Interviewer: The target is the response regulatory domain of the Clostridium acetobutylicum stage 0 sporulation protein A homolog: SVLIADDNKEFCNILNDYLLNQSDMIVVGIAKDGVEALKLIENKKPDLVVLDIIMPRLDGLGVLEKLNNKDAENLPRIIVLSAVGQDKITQRAITLGADYYVVKPFDMDVFTNRIREMF

The starting antibody Fv is: VH: QVQLVQSGAEVKKPGSSVKVSCKASGGSISDHYISWVRQAPGQGLEWMGGILPTVDFTNYAQKFQGRVTITADESTSTAYMELSSLRSEDTAVYYCARAEIILDPDGVGRFSPFLIWGQGTTVTVSS VL: QSALTQPASVSASPGQSITISCTGTSSNIGRNNNVSWYQQHPGKAPKLLIFDVSKRPSGVSHRFSGSKSGNTASLTISGLQAEDEADYYCASYRGASRAVFGTGTKVTVL

This is the structural model for those sequences.
Amino acid sequence: SVLIADDNKEFCNILNDYLLNQSDMIVVGIAKDGVEALKLIENKKPDLVVLDIIMPRLDGLGVLEKLNNKDAENLPRIIVLSAVGQDKITQRAITLGADYYVVKPFDMDVFTNRIREMF
Amino acid sequence: QVQLVQSGAEVKKPGSSVKVSCKASGGSISDHYISWVRQAPGQGLEWMGGILPTVDFTNYAQKFQGRVTITADESTSTAYMELSSLRSEDTAVYYCARAEIILDPDGVGRFSPFLIWGQGTTVTVSS
Amino acid sequence: QSALTQPASVSASPGQSITISCTGTSSNIGRNNNVSWYQQHPGKAPKLLIFDVSKRPSGVSHRFSGSKSGNTASLTISGLQAEDEADYYCASYRGASRAVFGTGTKVTVL
Repeated sequence: SVLIADDNKEFCNILNDYLLNQSDMIVVGIAKDGVEALKLIENKKPDLVVLDIIMPRLDGLGVLEKLNNKDAENLPRIIVLSAVGQDKITQRAITLGADYYVVKPFDMDVFTNRIREMF
Repeated sequence: QVQLVQSGAEVKKPGSSVKVSCKASGGSISDHYISWVRQAPGQGLEWMGGILPTVDFTNYAQKFQGRVTITADESTSTAYMELSSLRSEDTAVYYCARAEIILDPDGVGRFSPFLIWGQGTTVTVSS
Repeated sequence: QSALTQPASVSASPGQSITISCTGTSSNIGRNNNVSWYQQHPGKAPKLLIFDVSKRPSGVSHRFSGSKSGNTASLTISGLQAEDEADYYCASYRGASRAVFGTGTKVTVL
């Protein structure tokens, strides 16, 4: 199961539609900010979170910091979405517990293959 | 060819502090997470905490929170770990280790575990 | 932070194969492929043998292999040699900043 956390509605719709066509994946929620992402992580207990760094209210680093302070049980796997020129922020995200980072723009086939390698 | 070279062995009294250095030779520490791991005699490895210097991020294992301070000097490529209020149980070999970030050709990046370790620094706490 | 459970010791004769288990939880082993194994000879720093459950860094013998089933990771040493006598540790990571080590296994070559 996959949670998408990104405030870009167009990107979320494209990713959601692509993942729905994958027989081994299901999108259990879409969060538009970090506060909503944390609620959905607790309520839906997703296997994977696709987490954008730049979001309103609580950004992706804030989400990672909150999860890093929690009991390790039932924490999801995390892919962080990064843009060119965000190397320092990306390094912090990986340090805080993100399993991969993926630089935008990216190939959807590459992305889904990496998701499959995580499990 | 990056090497992590640690400061020499130390003998300390209970209640005092120790500061161990870890210098990168042939490379930098700025963009790398430097971790500190200790090993008491006859015991296993225990993670203490670490630092990512370029963003001034530090974190500590709960067991050591309040007694350990980890810092870095990017100009000398040196990380430091200071442990205060020493007890006999703190007698151990203290290691620094550097993690790597791997960027695959397809643009996916990931974290590599500790490939590079310092030689270890023996700290003995005795009366 | 709870240590990952390993057997205290394992022994076998040269040429035999041994398997060392590393048991954790769903969150640190079962649903986490960021699992590594280290070899440590007396007086030496640990050396990385296996990362990402089953991958070998350059220069590590193919006699070392890793796998995972459920909440247990395994290191297999085939064709056991005298130089393999050492302590072995598994580790699980959630990023670089939260390493959990196993309790360690002493391997003795008879």

Where do they meet?

Designer: The heavy chain covers the target helix around Q91 and T95, the strand Y100 to V102, and R114. The light chain reaches N68, E73, R77 and M118. Binder residues carry HC or LC, numbered sequentially along each chain; unprefixed residues are the target's. All structures and binding effects here are a model's plausible estimates, not measurements.

Interviewer: What does HC F111W + LC R31Y do?

Designer: It is predicted to bind worse. Originally HC F111 grazes I94, and LC R31 makes a backbone hydrogen bond to R77. The variant cannot be placed reliably, so the cause is unclear.

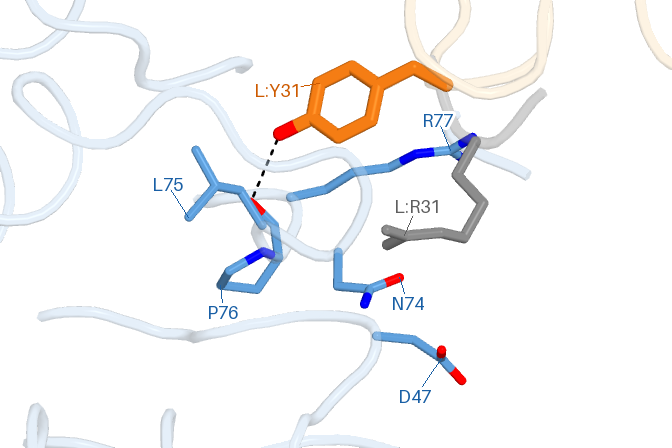
LC R31Y near D47 and R77, with the old side chain gray, the new orange and target residues blue. Here and below, any dashes link polar atoms that lie close in one sampled model; the description keeps to bonds found in a majority of the models.

Interviewer: And HC F111W + LC R94V?

Designer: Computed binding goes down. LC R94 hydrogen-bonds to the P76 backbone, which valine's side chain cannot do. But the new pose is uncertain, and the tryptophan could explain both rounds.

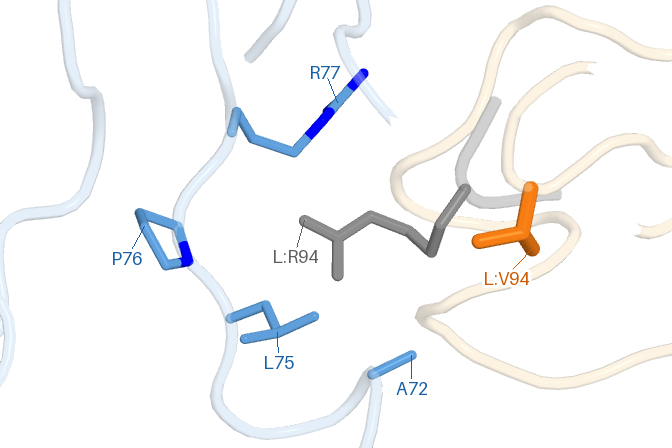
LC R94V beside A72, L75, P76 and R77.

Interviewer: What about HC Y33N?

Designer: Predicted binding drops. This CDR-H1 tyrosine rests against T95. The smaller, polar asparagine probably covers it poorly, though no dependable pose shows that.

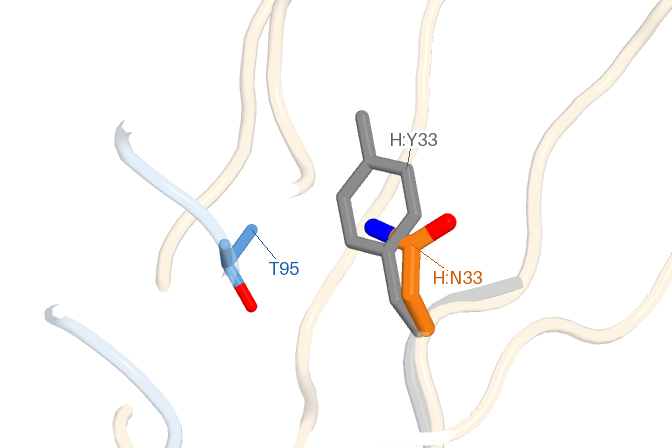
HC Y33N near T95, overlaid on the earlier pose.

Interviewer: And LC G95L?

Designer: It is predicted to bind worse, so the starting design remains the current lead. This CDR-L3 glycine skims I94, T95 and G97. Leucine may crowd them or strain the loop; its placement is unresolved.

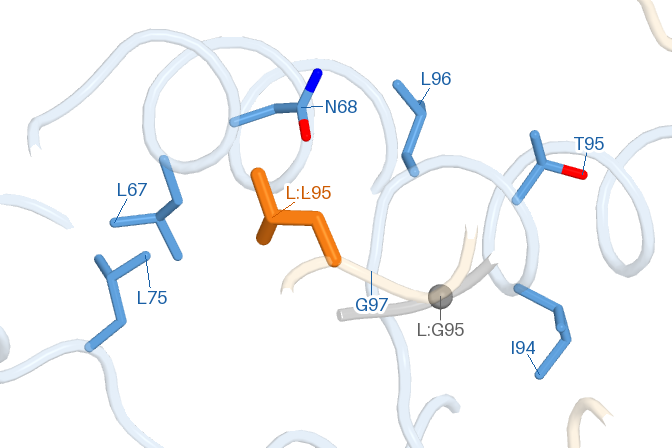
LC G95L near I94, T95 and G97, overlaid on the earlier pose.

Interviewer: How does HC F57I + LC N34F fare?

Designer: Computed binding rises sharply, and both mutations enter the current lead. In CDR-H2, HC I57 keeps phenylalanine's contacts with T95 and L96 and adds R92. In CDR-L1, LC F34 lies against Y100, where asparagine had no steady partner.

Hydrogen bonds also appear from HC N59 to the T95 backbone, from LC N32 to R77, and between the LC N33 and M118 backbones, while HC V55 leaves K88. Better hydrophobic fit may settle both chains, but this round cannot divide the credit.

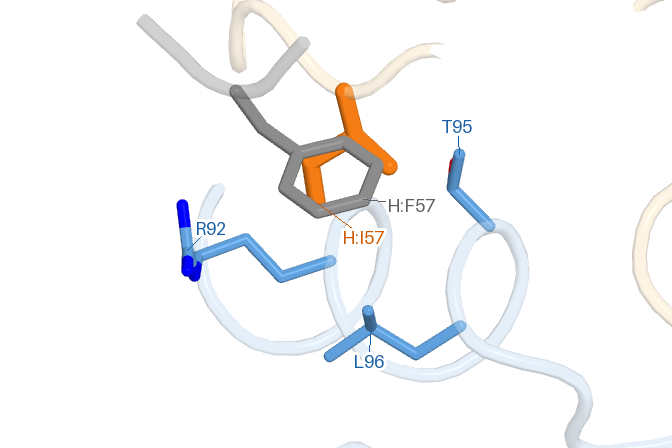
HC F57I beside R92, T95 and L96.

Interviewer: What about LC F34Y + LC G95Y?

Designer: That pair is predicted to bind worse. LC Y34 stays against Y100 and adds a hydrogen bond to it. LC Y95 touches G97 but loses the backbone bond that glycine makes to D99 in the current lead. The LC N32 bond to R77 and the LC N33 backbone pairing with M118 also go, suggesting that added bulk displaces the loops.

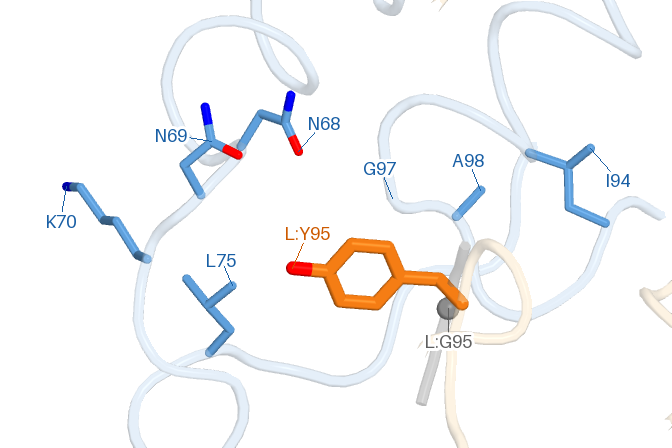
LC G95Y near N68, I94 and G97.

Interviewer: And HC D31S + HC T54Q?

Designer: Computed binding is essentially unchanged, and neither is kept. HC S31 gives up a faint contact with Q91. HC Q54 leans on K88, which threonine only brushed, and HC V55 regains K88. These contacts seem to matter little, or to cancel out.

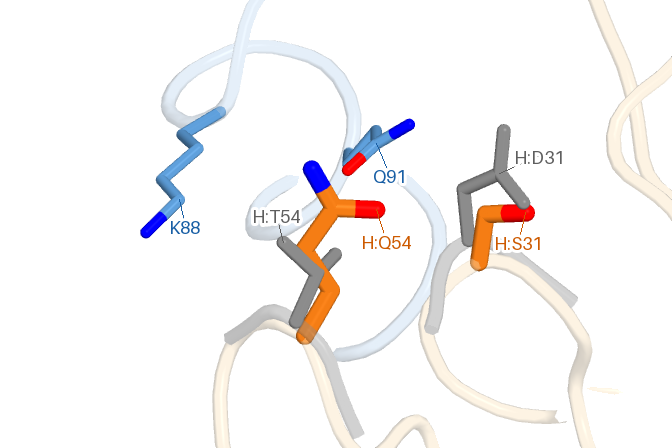
HC D31S + HC T54Q near K88 and Q91.

Interviewer: What comes of HC I57L + HC N59E?

Designer: It is predicted to bind much worse. Leucine keeps isoleucine's partners, but HC E59 bonds to N68 instead of the T95 backbone. HC I101 loses I94, although HC V55 gains K88 and R92. Glutamate cannot donate a hydrogen bond as asparagine does, a plausible cause, though leucine's shape may contribute.

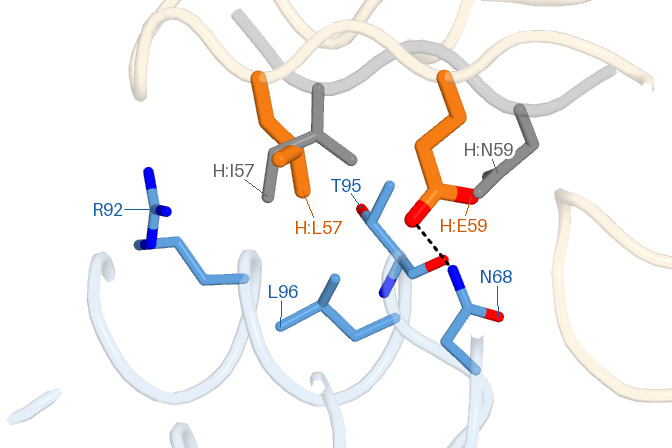
HC I57L + HC N59E beside N68, R92, T95 and L96.

Interviewer: And HC F111D + LC R31Y?

Designer: Computed binding falls steeply. In the current lead, HC F111 covers I94 and T95, while LC R31 forms a salt bridge with D47, bonds to R77 and touches F119. The variant has no trustworthy pose, but burying a charge and removing a salt bridge could both be costly.

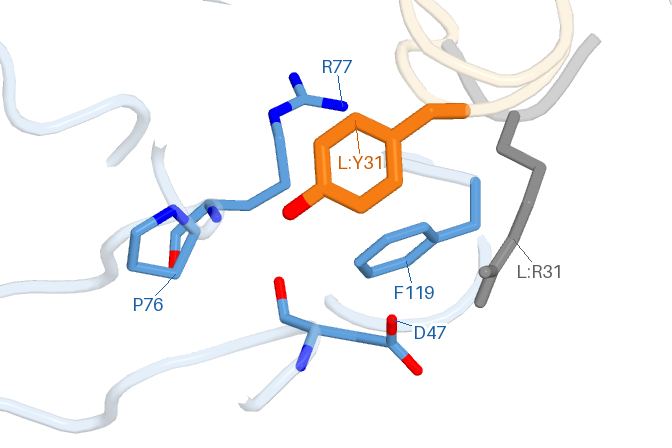
LC R31Y near D47, R77 and F119, overlaid on the earlier pose.

Interviewer: What does HC G109I do?

Designer: It is predicted to bind better and joins the current lead. This CDR-H3 position keeps its backbone hydrogen bond with Y101 and now nestles against T90 and Y101. The hydrophobic side chain apparently fills space that glycine leaves empty.

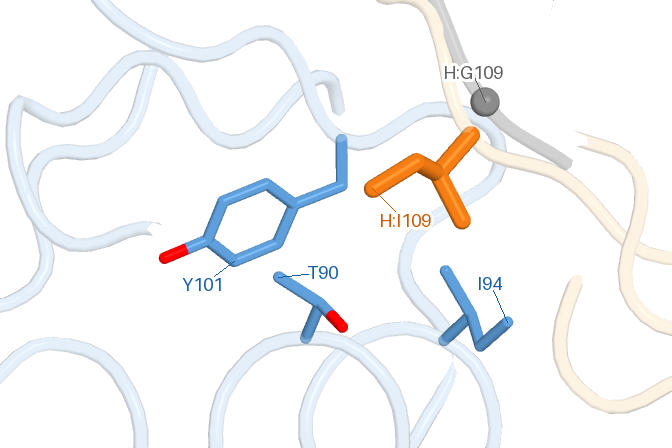
HC G109I among T90, I94 and Y101.

Interviewer: How about HC I57F + HC V108I?

Designer: Computed binding goes far down. HC I108 meets Y100, V102 and R114, as valine does. HC F57 loses R92, HC N59 loses its T95 bond, and HC D104 no longer presses against R114. The contacts cast more suspicion on phenylalanine without isolating it.

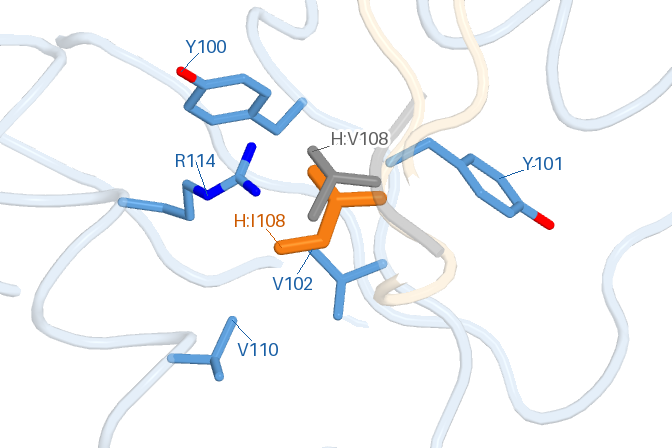
HC V108I near Y100, V102 and R114.

Interviewer: And HC I57F alone?

Designer: It is predicted to bind much worse. Isoleucine's fit against R92, T95 and L96 gives way to an uncertain pose. This isolates the position, and suggests that a compact, branched side chain suits this helix surface better than a ring.

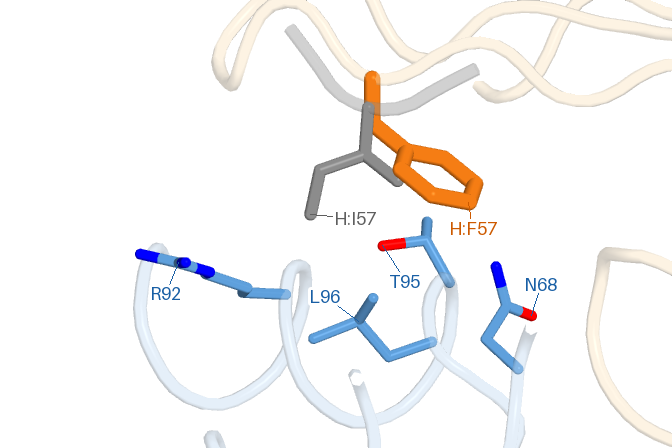
HC I57F beside R92, T95 and L96.

Interviewer: What about HC I109M + LC R31W?

Designer: Predicted binding weakens greatly. Methionine retains the T90 and Y101 contacts. Tryptophan keeps R77 and F119 but loses the D47 salt bridge. That points to the missing charge, although methionine's flexibility could also cost something.

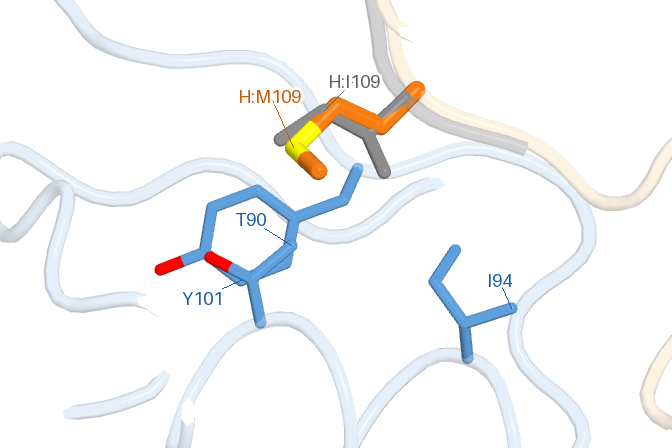
HC I109M among T90, I94 and Y101.

Interviewer: And LC N32G?

Designer: Computed binding drops sharply. Asparagine hydrogen-bonds to R77, whereas glycine merely grazes R77 and M118. Neighbouring LC R31 loses D47 and sits near the like-charged R77, and HC N59 loses its bonds to N68 and T95. The asparagine may brace CDR-L1 and, through it, the wider interface.

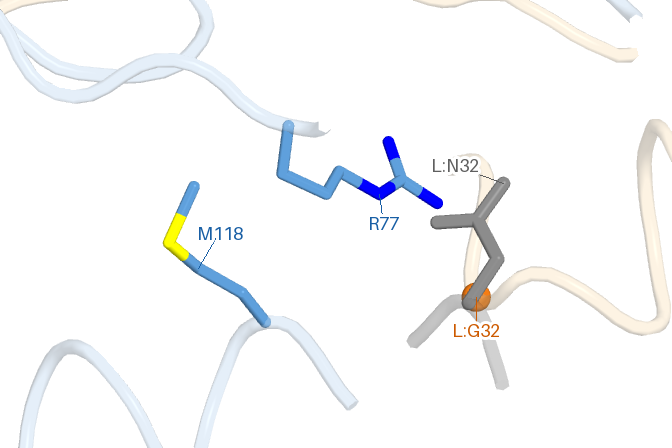
LC N32G beside R77 and M118.

Interviewer: Which design comes out best overall?

Designer: HC F57I + HC G109I + LC N34F, which is predicted to bind far better than the start, with moderate confidence in its interface: VH: QVQLVQSGAEVKKPGSSVKVSCKASGGSISDHYISWVRQAPGQGLEWMGGILPTVDITNYAQKFQGRVTITADESTSTAYMELSSLRSEDTAVYYCARAEIILDPDGVIRFSPFLIWGQGTTVTVSS VL: QSALTQPASVSASPGQSITISCTGTSSNIGRNNFVSWYQQHPGKAPKLLIFDVSKRPSGVSHRFSGSKSGNTASLTISGLQAEDEADYYCASYRGASRAVFGTGTKVTVL

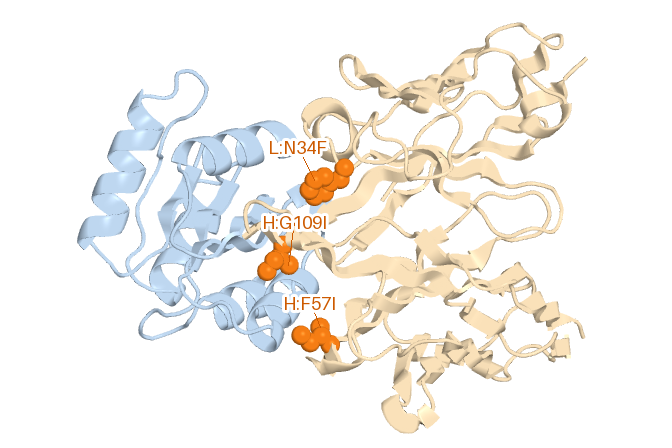
The final complex, with the target pale blue, the binder pale orange and mutated side chains as orange spheres.

Interviewer: So what does this target want from a binder?

Designer: The predictions favor a snug hydrophobic centre. The clearest evidence is for branched aliphatic side chains: HC I57 against R92, T95 and L96, and HC I109 against T90 and Y101. Aromatic LC F34 on Y100 and HC F111 on I94 and T95 also appear suitable, though neither changes alone.

Around that centre, they favor matched polar partners: the amides of LC N32 for R77 and HC N59 for the T95 backbone, and positive LC R31 for D47. Of these, only LC N32 changes in isolation. Acidic HC D104 and HC D106 pair with R114 but are never varied.

They argue against a ring at HC 57, bulk at LC 95, and shrinking HC Y33 or LC N32. More tentatively, avoid negative charge at HC 59 or HC 111, and aromatic replacements for LC R31.